# Fitting a nanobody to a PqqD family protein

The site on this PqqD family protein posed a mixed chemical problem. An exposed strand offered backbone hydrogen bonds, while the helices beside it set nonpolar side chains among charged and polar ones. A binder had to cover the greasy surface without leaving the polar groups short of partners.

Target sequence: MFSRKKNTGGVEGLKLSPSVSVIEGEQGTVLFDARRGEYYQVNELGLLIVRALAEGEDFASIVNRIVAAYEVTPQTATEDVTNFLLQVKDLGVVE

Starting nanobody: DVQLQASGGGSVQAGGSLRLSCVASQNISILTELGWYRQVPGSQRERVALITKYLINYAGSVEGRFTISRDNAKNSIYLQMNNLKPEDSAVYYCRAVGDNDYWGQGTQVTVSS

All structures and binding effects described here were computed, and none was measured in an experiment. Residues are numbered sequentially along each chain, without an antibody numbering scheme.

The starting design, the first lead, engaged the target through CDR2. The backbones of binder Y54 and I56 paired with those of target N43 and Q41, and binder K53 formed a salt bridge with target D80.

## CDR2 along the target's strand and helices

The first candidate carried Y54V/N57S/N100Y. Binder Y54 had rested against target L45, D80, N83 and F84 and hydrogen-bonded to D80. Binder N57 had touched target Y40 and L91, while N100 in CDR3 had no steady partner. According to the model, the combination likely diminished binding. The variant could not be placed reliably, and no single substitution could be blamed.

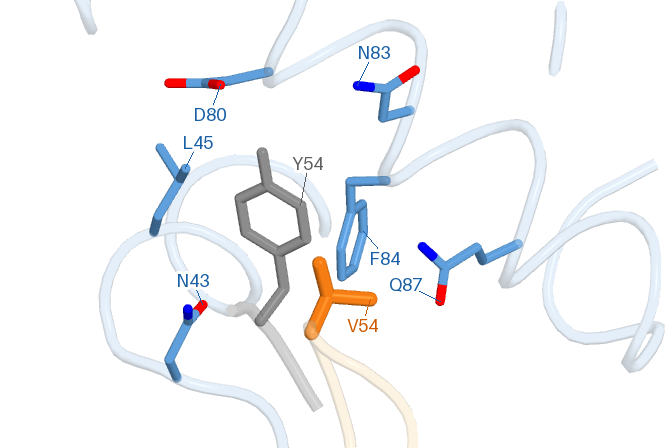
Y54V near target N43, L45, D80 and F84, with the old side chain gray, the new one orange and target residues blue. Here and below, any dashes link polar atoms that lie close in one sampled model; a bond that most other predictions lack is treated as absent in the text.

L55T replaced a leucine that lay against target V42 and L91. It was predicted to weaken binding greatly. No dependable bound structure emerged, but threonine, being shorter and partly polar, probably could not cover those two hydrophobic side chains.

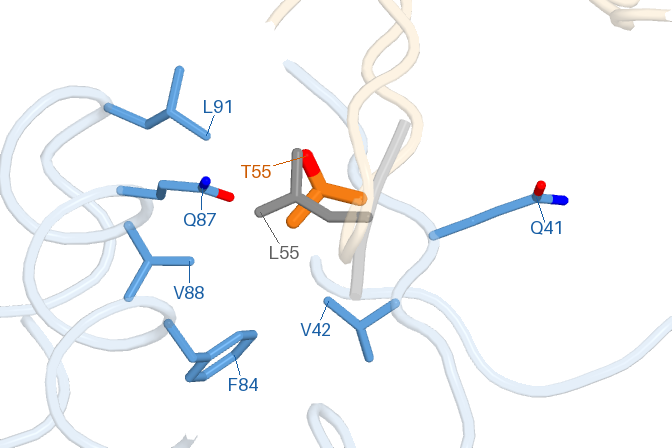
L55T among target V42, F84, V88 and L91.

The next entry was I56V, at the binder residue whose backbone paired with target Q41. The computed verdict was a roughly equivalent binder. Valine kept the hydrogen bond, which presumably had little need of the extra side-chain carbon. The starting design remained the current lead.

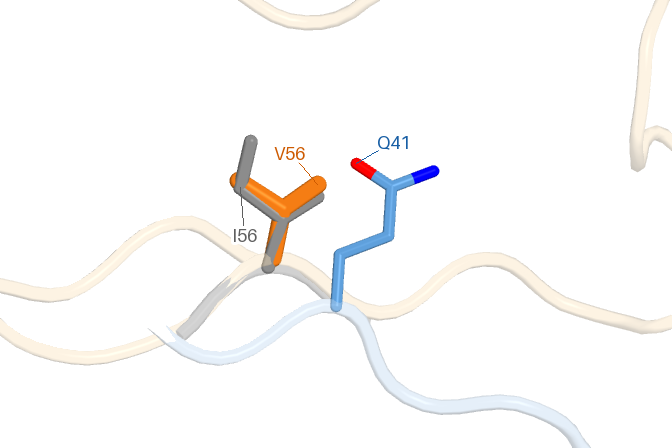
I56V beside target Q41.

L55R/N100V changed the leucine facing target V42 and L91, together with a CDR3 residue that had no lasting contact. What it produced in the model was much weaker binding. Its position on the target was uncertain. A charge on a nonpolar patch was a plausible cause, although the two substitutions were not separated.

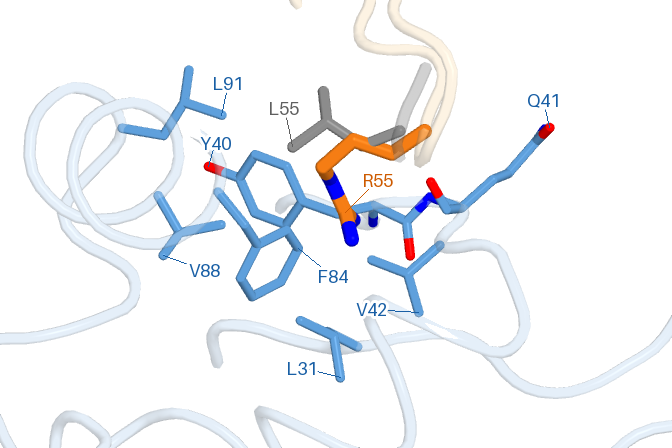
L55R laid onto the earlier design's pose, near target Y40, V42, F84 and L91.

Y54V was then tested alone, removing the ring that had spanned target L45, D80, N83 and F84. With it applied, predicted binding stayed about flat, and it was not kept. Valine preserved the backbone bond to target N43 and touched N43, L45 and F84, so tyrosine's hydrogen bonds to D80 seemed dispensable. The first candidate's loss therefore probably involved N57S, N100Y or the combination.

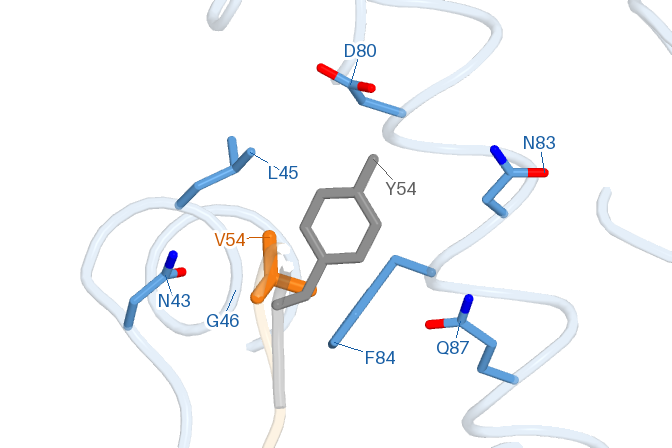
Y54V surrounded by target N43, L45, G46, D80 and F84.

## Position 55 and the neighboring loops

E33V/L55R/R95W spanned all three loops. Binder E33 had grazed target Q87, binder L55 had covered target V42 and L91, and binder R95 had no consistent contact. The model indicated that binding likely fell sharply. It gave no trustworthy complex, as with the earlier arginine at 55, though the other substitutions may have contributed.

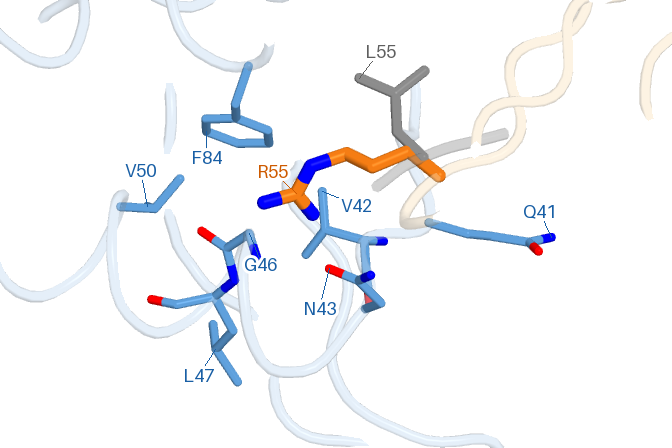
L55R superimposed on the earlier design's pose, with target V42, G46, L47 and F84.

L55N/V97Q/G98S put an amide where leucine had met target V42 and L91, and altered two CDR3 residues without steady partners. The set weakened modelled binding severely. The binding geometry was unresolved. Asparagine is close to leucine in size, so polarity was a reasonable suspect, with the CDR3 changes not excluded.

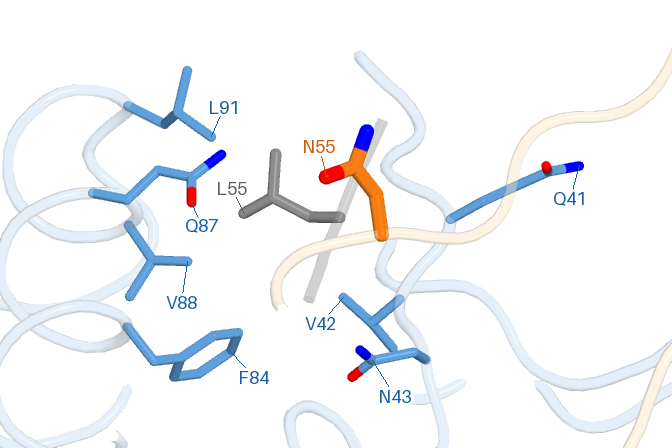
L55N facing target V42, F84, Q87 and L91.

The L55G/D99G entry removed the side chain over target V42 and L91, along with a CDR3 carboxylate that had no stable contact. The predicted verdict was a badly impaired binder. No reliable arrangement was found. Glycine would have left the patch uncovered and might have loosened both loops.

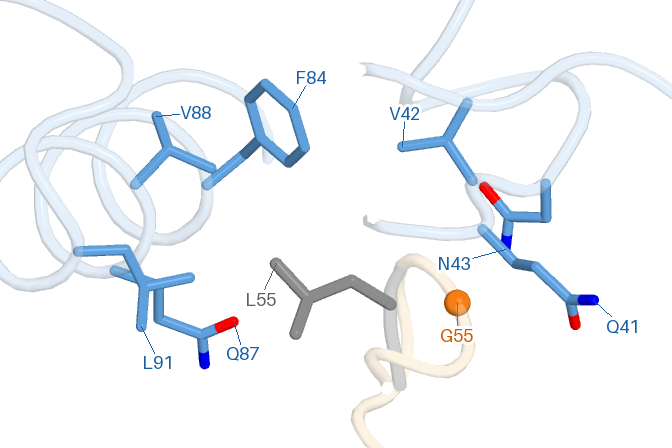
L55G opposite target V42, F84, V88 and L91.

## CDR2 and the strand around target Y40

T52S/L55M/N57H was also made on the starting design. Binder T52 had touched and hydrogen-bonded to target Q87, while binder L55 and N57 had shared target L91 and met V42 and Y40, respectively. What the trio produced was tighter predicted binding, and it became the current lead.

Binder S52 kept the bond to target Q87, and M55 reached target F84 as well as V42 and L91. Binder H57 stayed against target Y40, left L91 and hydrogen-bonded to E38. Methionine's flexible nonpolar chain and histidine's new bond could both have helped, but their shares were unknown.

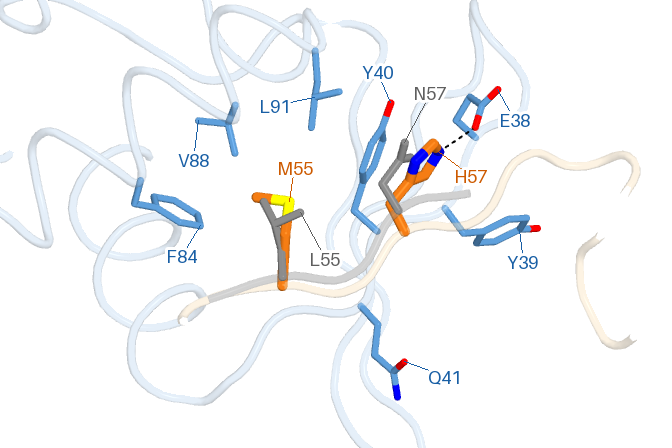
L55M and N57H with target E38, Y40, F84 and L91.

Y58I replaced a tyrosine that only brushed target E38. Once it was applied, computed binding went up, and the substitution was carried forward. Isoleucine made only glancing contact with target E38 and Y39, but the backbone of binder G60 gained a hydrogen bond to E38. The benefit may have been indirect, with the smaller residue letting this segment settle differently.

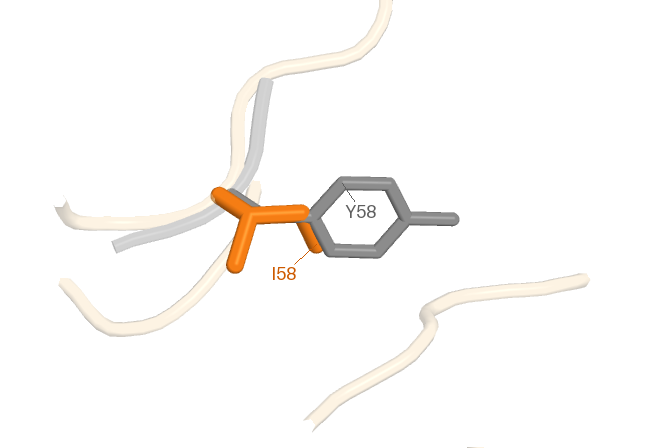
Y58I, with no target residue close enough to be drawn.

H57W enlarged the ring that lay on target Y40 and hydrogen-bonded to E38. From what the model said, it likely diminished binding by a wide margin, and histidine stayed. The contacts did not explain this, since tryptophan kept both interactions and also leaned on E38. Elsewhere, target N83 exchanged binder Y54 for T32, and binder M55 reached target V88. The bulky double ring may have shifted the overall fit.

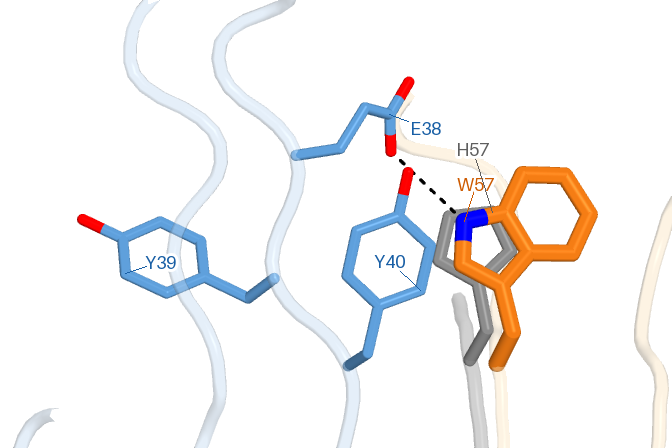
H57W alongside target E38, Y39 and Y40.

## The pocket between target L45 and F84

Y54H altered a tyrosine that now touched target L45, D80, N83, F84 and Q87 and hydrogen-bonded to D80. It left predicted binding essentially unchanged and was not adopted. Histidine retained the backbone pairing with target N43, added another hydrogen bond to it, and contacted N43, L45 and F84, while binder K53 settled against target D80. Gains and losses apparently balanced.

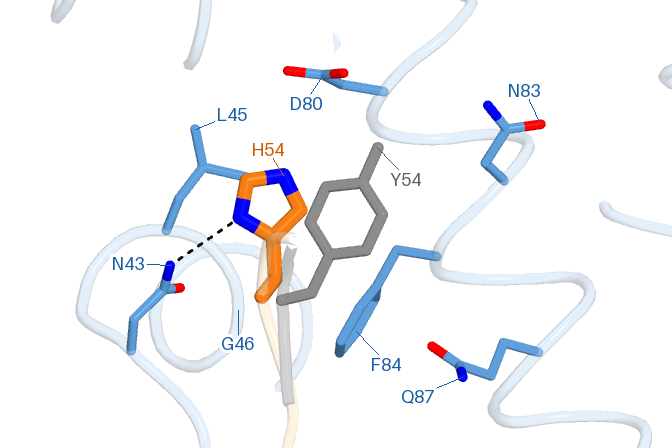
Y54H amid target N43, L45, D80 and F84.

The Y54M entry exchanged the same tyrosine, with its hydrogen bond to target D80, for a flexible thioether. The model's verdict was an improved binder, which became the current lead. Methionine held the backbone pairing and touched target N43, L45, G46, I49, D80 and F84. Its unbranched chain probably fitted deeper, as tyrosine, valine and histidine had not engaged G46 or I49. Binder T32, E33 and K53 also gained contact with target N83, Q87 and D80, respectively, while binder H57 lost its bond to target E38.

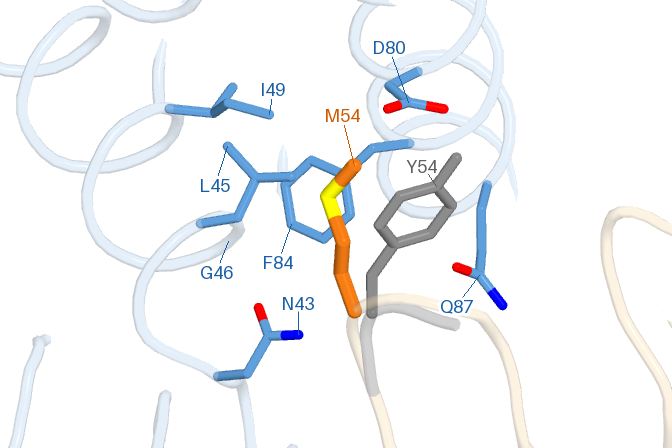
Y54M with target L45, G46, I49, D80 and F84.

## The rim around target Q87 and E38

T32E/E33L/S52T involved binder T32, which had touched target N83, and binder E33 and S52, both hydrogen-bonded to target Q87. What it produced was weaker computed binding, so it was set aside. Binder E32 still met N83 and made a backbone hydrogen bond with Q87, and T52 also bonded to Q87, but L33 scarcely reached it. Binder R47 lost a salt bridge to target D90, although binder H57 regained its bond to target E38. The lost polar interactions may have outweighed the new ones.

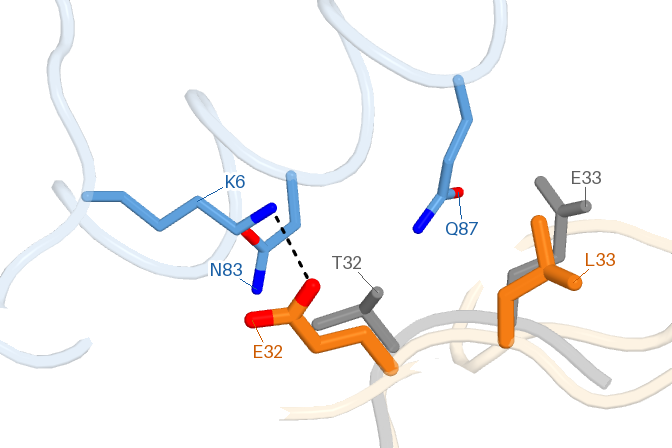
T32E and E33L near target K6, N83 and Q87.

L50V shortened a leucine that rested on target L91. When it was applied, predicted binding dropped steeply, and leucine was retained. Valine no longer reached L91 and only skimmed target Q87. Binder E33 lost packing against Q87, and binder H57 traded its bond to the target Y39 backbone for one to E38. The leucine probably both covered nonpolar surface and supported neighboring contacts.

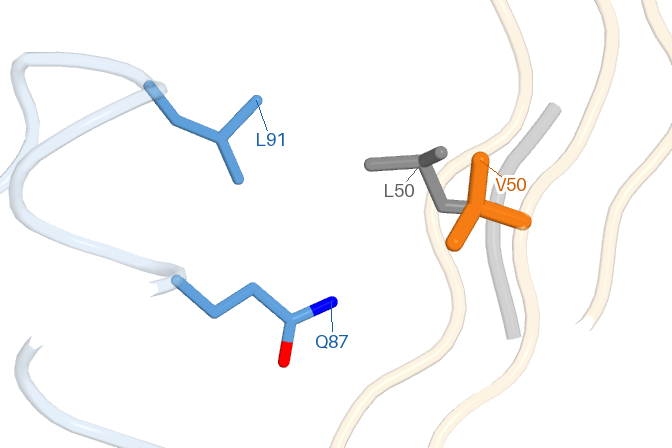
L50V beside target Q87 and L91.

T32I/H57Y changed both flanks of the interface. Binder T32 had touched target N83, and binder H57 had lain against target E38 and Y40 while bonding to the Y39 backbone. By the model's account, the pair likely enhanced binding, and it became the current lead.

Binder I32 spread across target K6, N83, L86 and Q87, while Y57 contacted target E38 and Y40 and hydrogen-bonded to E38. Together these presumably outweighed the loss of binder R47's contacts with target D90 and L91 and of binder G60's bond to E38. Neither substitution was tested alone.

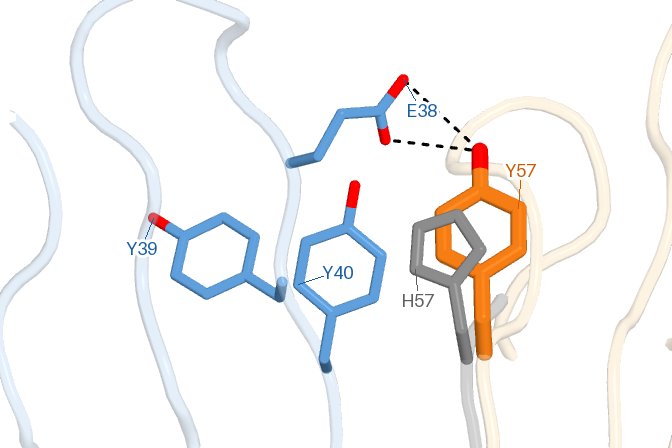
H57Y against target E38, Y39 and Y40.

I32T/L50R/Y102L replaced the isoleucine over target K6, N83, L86 and Q87, a leucine now only just touching target L91, and a CDR3 tyrosine without a steady partner. It was predicted to weaken binding greatly and was not kept. Binder T32 reached only N83, and L102 remained unengaged. Binder R50 touched target L91 and formed a salt bridge with D90. That bridge apparently could not repay the lost coverage at 32, the cost of partly burying a charge, or some effect of Y102L.

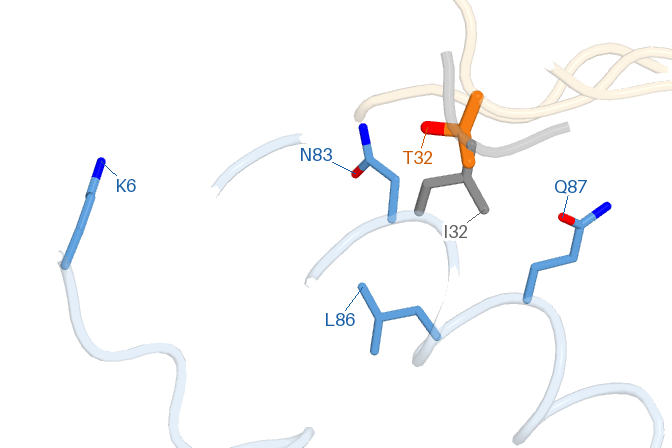
I32T with target K6, N83, L86 and Q87.

## The whole interface

The best design carried T32I/T52S/Y54M/L55M/N57Y/Y58I. It was predicted to bind far better than the starting nanobody, and its interface was modelled with confidence.

Final sequence: DVQLQASGGGSVQAGGSLRLSCVASQNISILIELGWYRQVPGSQRERVALISKMMIYIAGSVEGRFTISRDNAKNSIYLQMNNLKPEDSAVYYCRAVGDNDYWGQGTQVTVSS

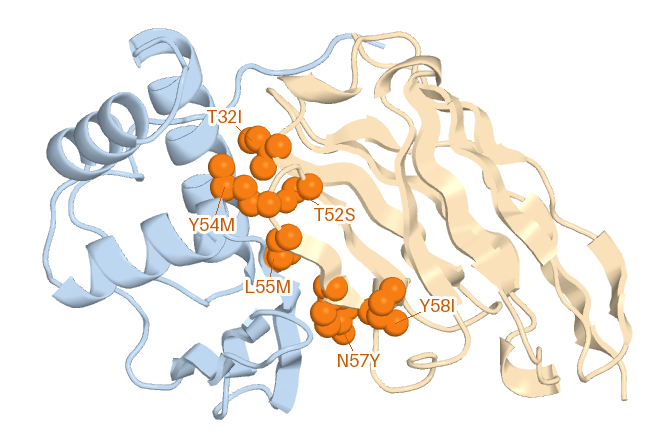
The whole final complex, with the target pale blue, the binder pale orange and side chains that differ from the start as orange spheres.

The predictions favored a CDR2 held by backbone hydrogen bonds from binder positions 54 and 56 to target N43 and Q41, with binder K53 paired to target D80. Position 56 accepted isoleucine or valine. Position 54 tolerated several side chains but did best with methionine reaching toward target I49. Position 55 appeared to need a sizeable nonpolar residue, leucine or methionine, over target V42 and L91.

Around that core, the favored designs had a single aromatic ring with a hydrogen-bonding group at 57, facing target E38 and Y40, along with isoleucine at 32 and 58 and leucine at 50. Binder E33 and S52 supplied polar partners for target Q87. The predictions argued against valine at 50, tryptophan at 57, and every candidate with a tiny, polar or charged residue at 55.